# Side-chain requirements of a minibinder for a YCII-related domain

A serine stands out on the target helix at the centre of this site, offering a hydroxyl group on a face made largely of glycine and alanine. The helix belongs to a YCII-related domain-containing protein from Actinomycetes, has an aspartate at each end, and follows a proline-containing loop.

Target sequence: MSHFVYKLVPPRPTFGPGDMSDDEAAVMGRHGAYWSGLLADGTAVVFGPVVDPAGNWGLGIVRADCEDEVRAISAADPAITSGLARVEILPMPVGIGRD

Starting sequence of the 73-residue helical minibinder: MSFREIARLIKNFVLDIIRKIGYKDPRAKPLYKFVIGYLEGLKSNPKISKKYKKDIEKEAERFERELEKIKNQ

Folding the sequences together gives this model.
Amino acid sequence: MSHFVYKLVPPRPTFGPGDMSDDEAAVMGRHGAYWSGLLADGTAVVFGPVVDPAGNWGLGIVRADCEDEVRAISAADPAITSGLARVEILPMPVGIGRD
Amino acid sequence: MSFREIARLIKNFVLDIIRKIGYKDPRAKPLYKFVIGYLEGLKSNPKISKKYKKDIEKEAERFERELEKIKNQ
């Protein structure tokens, strides 16, 4: 079982609590619920927002056998299916964490 | 910490923020829209047991009641 970085790229660098429409905020709520489900079934190791001076972004670390499984995860992610955000998927072939 | 407890913590954390900044603050609406989207997403999630969905419905009702109290302050 491999690990992957799932980087959620927001629609603009200022995106966040001070810069979201009502619809964008609702989508981000559904996105959070989706990732809570991934955490509950053990697919996600951790997820959350990353504070970055160049603009905040979202991080998920997932367990998957291949990149195509992670692309399937993104295909069901409300942040992606709504068109709100984009995903960047990077391999993390050696993940060391607590069990 | 159970998944139900996590949902309650997120909901209560956002309510505490809205209580502090005020319902009419422009940041309040995106925050409560986020919580509404989150709770609806949990209710529709097939990975969450039927028992949990009832608990989430109760948290959603509590959220709306608490938000209404803040609105009327």

All structures and effects on binding reported here were computed rather than measured. In each round a script mutated the best binder so far, termed the reference.

(1) Our calculations indicated that K47R favored complex formation with the target. The original lysine, in a binder loop, lay against target D41 and formed a salt bridge with it. Arginine preserved both interactions and also reached target G37 and L38, plausibly because its broad guanidinium group supplied more surface with the same charge. The variant became the reference.

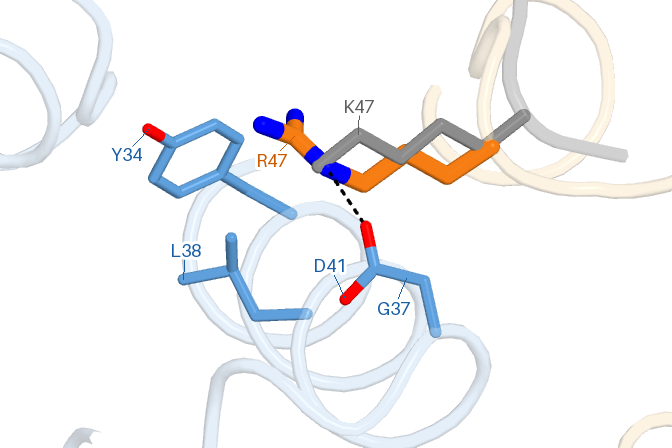
K47R beside target Y34, G37, L38 and D41, with the old side chain in gray, the new one in orange and target residues in blue. In every panel, a dashed line is a polar contact in that particular model; the discussion ignores those that don't recur across predictions.

(2) F3W+F34E+L42M was flagged for a possible large loss of affinity. In the reference, F3 on helix 1 touched target S36 and A40, while on helix 2, F34 covered target A25, M28 and G29 and L42 met target A33. The variant could not be placed reliably on the target. Burying a glutamate against a nonpolar patch may have been costly, but the mutations were not separated, and none was retained.

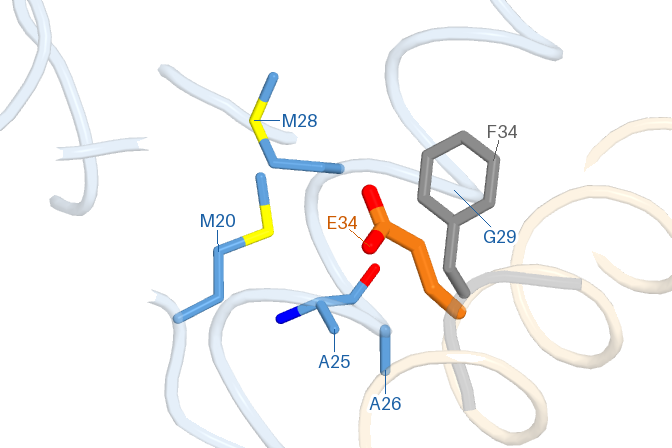
F34E superimposed on the reference pose, with target M20, A25, A26, M28 and G29.

(3) The modelled interaction of the L42K variant lost much of its strength against the reference. Leucine had rested on target A33, whereas with lysine no dependable binding arrangement emerged. An alanine methyl group offers nothing to compensate a buried charge, which probably explained the loss. Leucine was kept.

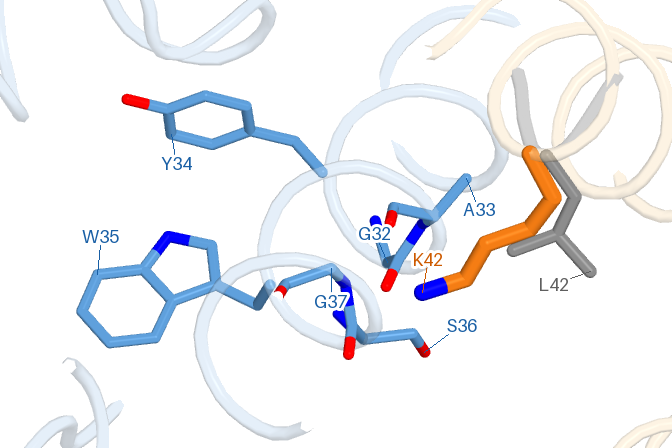
L42K superimposed on the reference pose, with target G32 through G37.

(4) The Y38F variant was expected to bind more weakly than the reference. Phenylalanine at this helix 2 position still lay over target G29, G32 and A33, but it lacked the tyrosine's hydrogen bond to target S36. Since the two side chains differ only by a hydroxyl, that bond appeared to be useful, and tyrosine stayed.

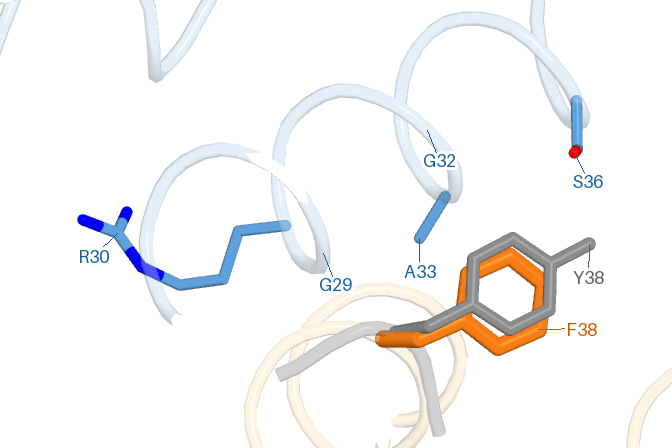
Y38F with target G29, R30, G32, A33 and S36.

(5) Calculations indicated that F3I+L39F+S44A promoted complex formation. Isoleucine touched target S36 and A40 as phenylalanine had, and binder positions 39 and 44, on helix 2, made no persistent target contact before or after. Elsewhere, binder I6 gained contact with target L39, and binder R27 with target P17 and G18. The helices may have settled differently on the site, although no single mutation could be credited. All three were carried forward.

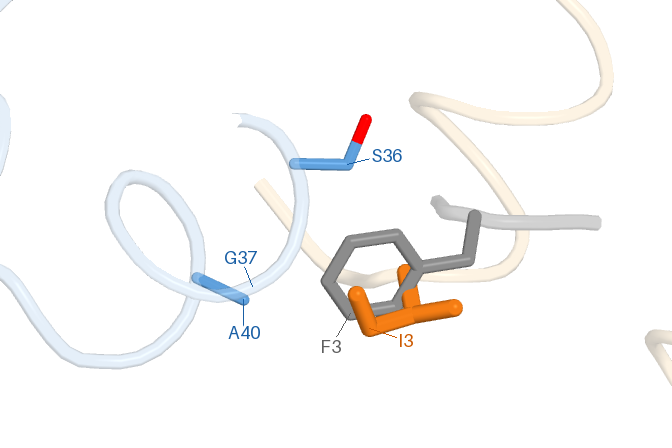
F3I with target S36, G37 and A40.

(6) A possible steep fall in affinity was flagged for I10T+Y38I+L42F. On helix 1, threonine gave up the marginal contact of I10 with target S36. Isoleucine at binder position 38 touched only target G29 and made no hydrogen bond, while F42 reached target S36 as well as A33. A backbone hydrogen bond appeared between binder G37 and target R30, but the contacts gained in round 5 vanished. Removal of the tyrosine was a likely contributor, and the set was dropped.

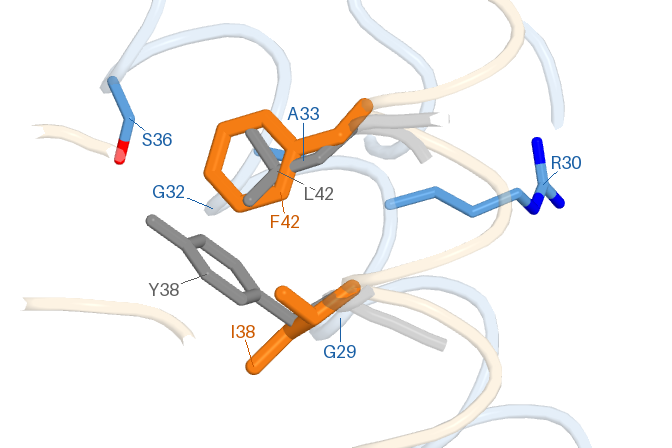
Y38I and L42F with target G29, R30, G32, A33 and S36.

(7) The predicted interaction of the I3K+K29G+Y38S variant was far weaker than that of the reference. The mutations removed the isoleucine lying on target S36 and A40, the helix 2 lysine paired with target D22, and the tyrosine ring. No trustworthy model of the complex resulted, so the damage could not be apportioned. The reference was unchanged.

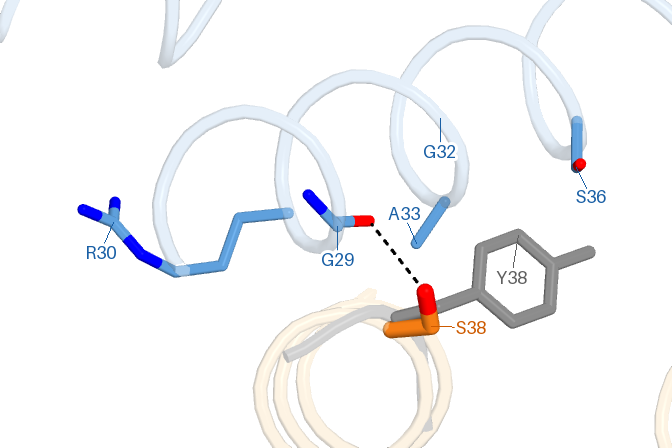
Y38S with target G29, R30, G32, A33 and S36.

(8) The I10V variant was expected to bind on par with the reference. The shorter valine no longer grazed target S36, and binder I3 lost contact with target A40. Neither contact seemed to matter much in this setting, and the mutation was not adopted.

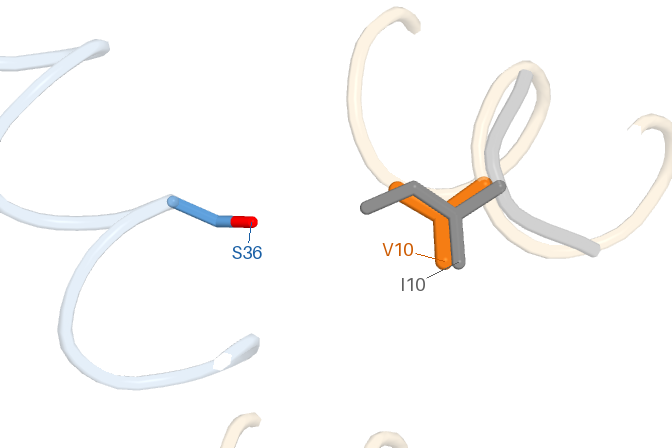
I10V with target S36.

(9) Our calculations indicated that K33A strongly disfavored complex formation. Alanine at this helix 2 position still touched target D22, but binder I6 parted from target L39, and binder R27 from target P17 and G18. Although the lysine had formed no salt bridge, its charge and length near the aspartate may have helped to seat the binder. It was retained.

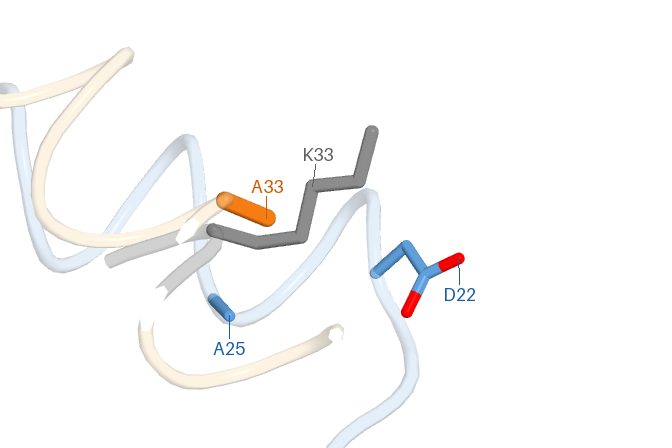
K33A with target D22 and A25.

(10) Y38L raised a flag for a possible major loss of affinity. Leucine still touched target G29, G32 and A33 but lost both the packing and the hydrogen bond at target S36. The penalty exceeded that of phenylalanine against the earlier reference, suggesting that the ring mattered too. Glycines leave a helix backbone exposed, and a flat ring can lie along it more closely than a branched chain. The variant was discarded.

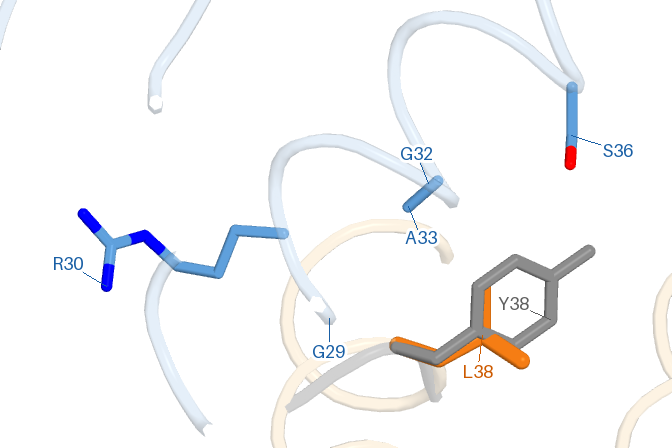
Y38L with target G29, R30, G32, A33 and S36.

(11) The computed interaction of the F34P variant weakened sharply relative to the reference. Phenylalanine had covered target M28 and G29, and the variant found no well-defined position on the target. Besides removing the ring, proline lacks the amide hydrogen needed within a helix and may have distorted helix 2. Phenylalanine remained.

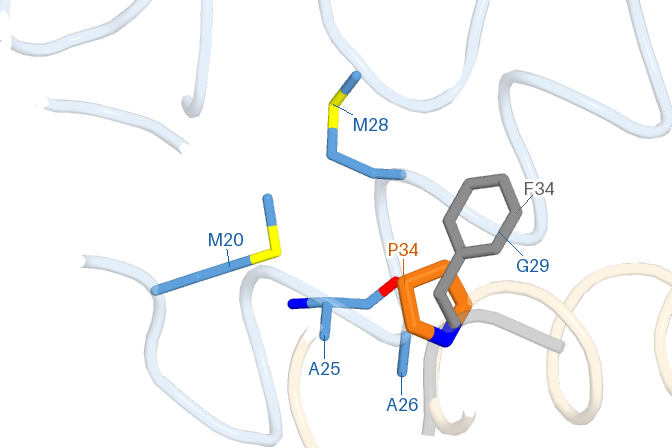
F34P superimposed on the reference pose, with target M20, A25, A26, M28 and G29.

(12) Much weaker binding than the reference was expected of L31A+F34N+L42Y. Alanine lost the contact that L31, on helix 2, had made with target P17. N34 touched target A25 and hydrogen-bonded to its backbone but no longer covered M28 and G29, while Y42 stayed on target A33. Binder I3, I6 and R27 lost target S36, L39 and P17, respectively, although the backbones of binder G37 and target R30 formed a hydrogen bond. The new polar bonds apparently could not replace the lost packing, and the set was rejected.

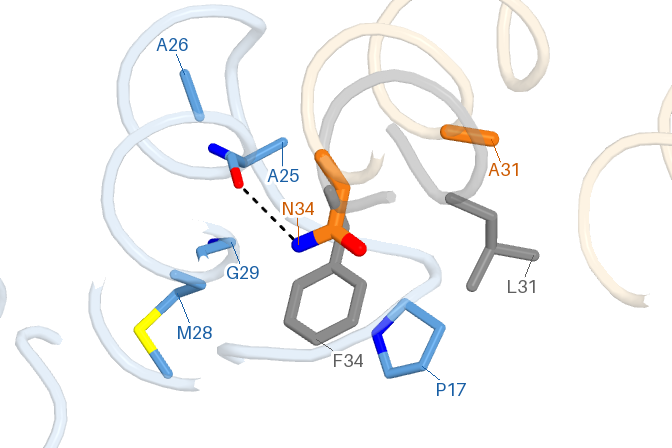
F34N and L31A with target P17, A25, A26, M28 and G29.

(13) By our calculations, P30M+Y38H+N45I greatly hindered complex formation. On helix 2, methionine kept the proline's contact with target M20 and added P17 and A25. Histidine hydrogen-bonded to the backbone of target G29 and A33 but no longer engaged S36. In the following loop, isoleucine only brushed target A33, whose backbone had been hydrogen-bonded to binder N45. Binder I3 gained target G37, while the contacts from round 5 were again lost. The cause could not be assigned to one mutation, and none was kept.

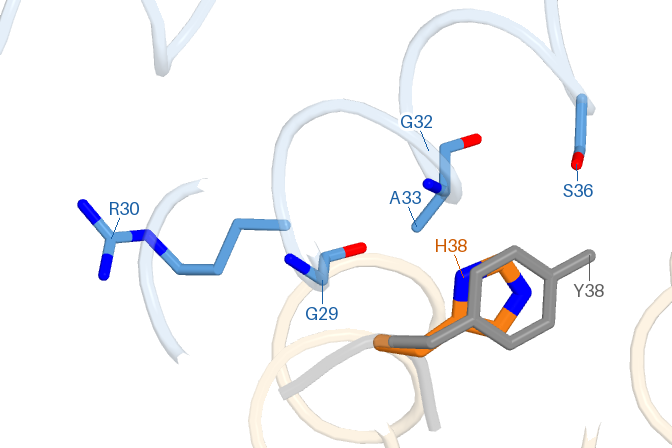
Y38H with target G29, R30, G32, A33 and S36.

(14) L42V was flagged for a possible large drop in affinity. Valine still met target A33, yet binder I6 lost target L39 and binder R27 lost target P17 and G18. Being shorter, β-branched and less suited to helices, valine may have shifted the binder on the site. Together with L42K, this suggested a need for both nonpolar character and suitable shape, and leucine stayed.

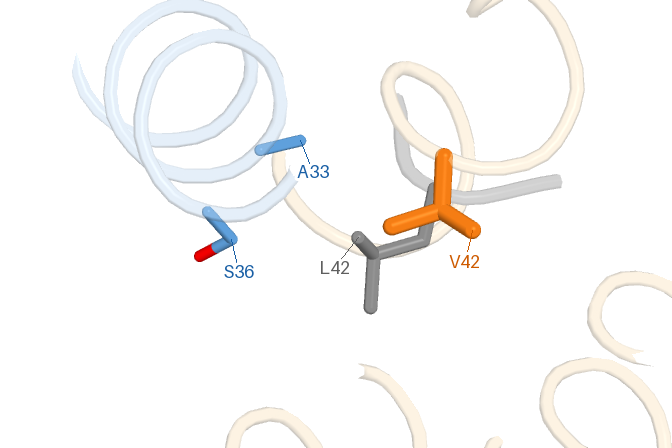
L42V with target A33 and S36.

(15) The modelled interaction of the Y32R variant gained strength over the reference. Neither side chain at this helix 2 position made lasting contact with the target. Binder P30 gained target S21, and binder R27 lost target P17. These changes did not explain the improvement, although longer-range attraction to the acidic target was a possibility. The variant became the reference.

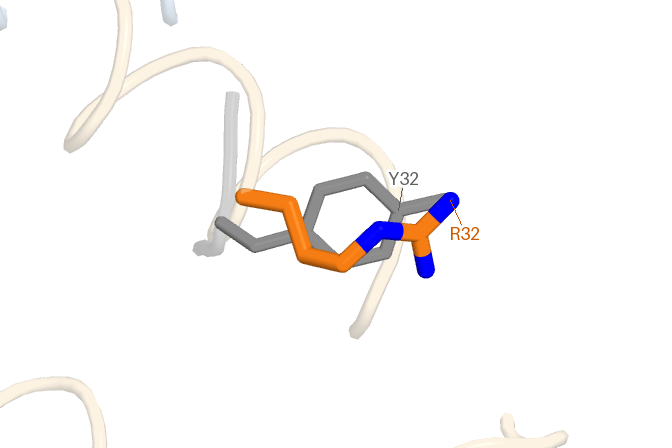
Y32R, with no target residue near enough to be drawn.

(16) The Y38G variant was predicted to bind far more weakly than the reference. Glycine only skimmed target G29, R30 and A33, and the hydrogen bond to target S36 was gone. Binder I6 also lost target A40, and binder P30 lost target M20 and S21. Presumably no side chain remained to fill the shallow space over the target glycines. Tyrosine was retained.

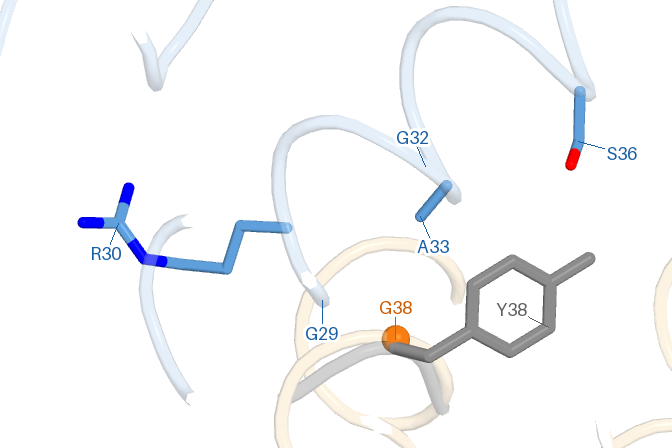
Y38G with target G29, R30, G32, A33 and S36.

(17) Our calculations indicated that K53R was neutral toward complex formation. This helix 3 position had no sustained target contact with either side chain, and the charge was conserved. Unlike the same exchange in round 1, it added nothing to the interface and was not carried forward.

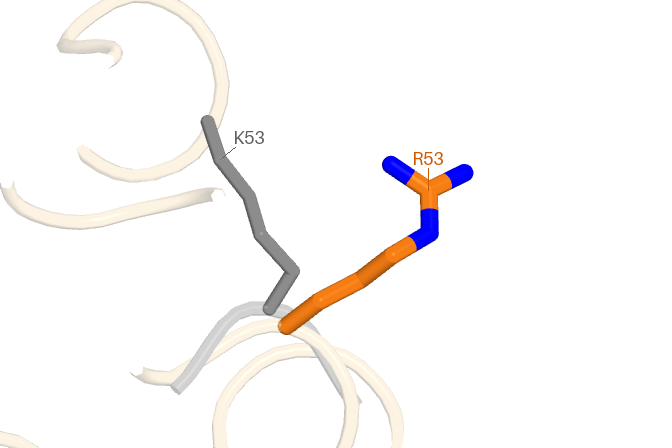
K53R, with no target residue near enough to be drawn.

(18) S2T was flagged as probably making little difference to affinity. Neither serine nor the similar threonine engaged the target consistently from the binder's N-terminal loop. The reference stood.

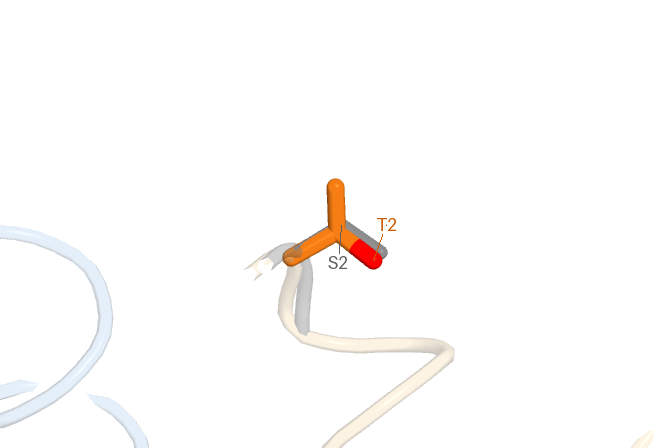
S2T, with no target residue near enough to be drawn.

The best design overall arose in round 15 and carried F3I+Y32R+L39F+S44A+K47R. It was predicted to bind far better than the starting design, and its interface was modelled with confidence.

Final sequence: MSIREIARLIKNFVLDIIRKIGYKDPRAKPLRKFVIGYFEGLKANPRISKKYKKDIEKEAERFERELEKIKNQ

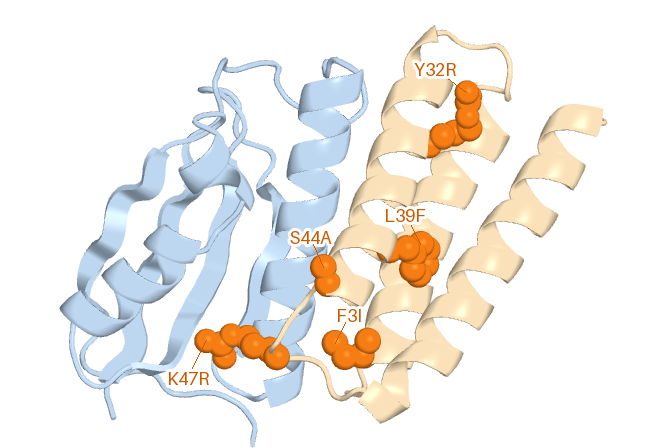
The final complex, with the target in pale blue, the binder in pale orange and side chains that differ from the start as orange spheres.

Taken together, the predictions favored an interface centred on binder helix 2. Position 38 was best served by tyrosine, with its ring over target G29, G32 and A33 and its hydroxyl bonded to target S36. It was flanked by phenylalanine at position 34, covering target A25, M28 and G29, and leucine at position 42, on target A33.

At the acidic ends of the target helix, the favored design placed long basic side chains: binder K29 and K33 beside target D22, and arginine in preference to lysine at position 47 beside target D41. Supporting contacts, none tested in isolation, came from binder I3 and I6 near target S36 and A40, binder I17, R27, P30 and L31 along the target loop from P17 to S21, and binder N45 at the backbone of target A33.

Conservative changes at binder positions 2, 10 and 53 were tolerated. The predictions argued against removing the ring or hydroxyl at position 38, placing lysine or valine at 42, introducing proline at 34, or truncating the lysine at 33. Polar residues at position 34 also fared poorly, although they were tried only alongside other mutations.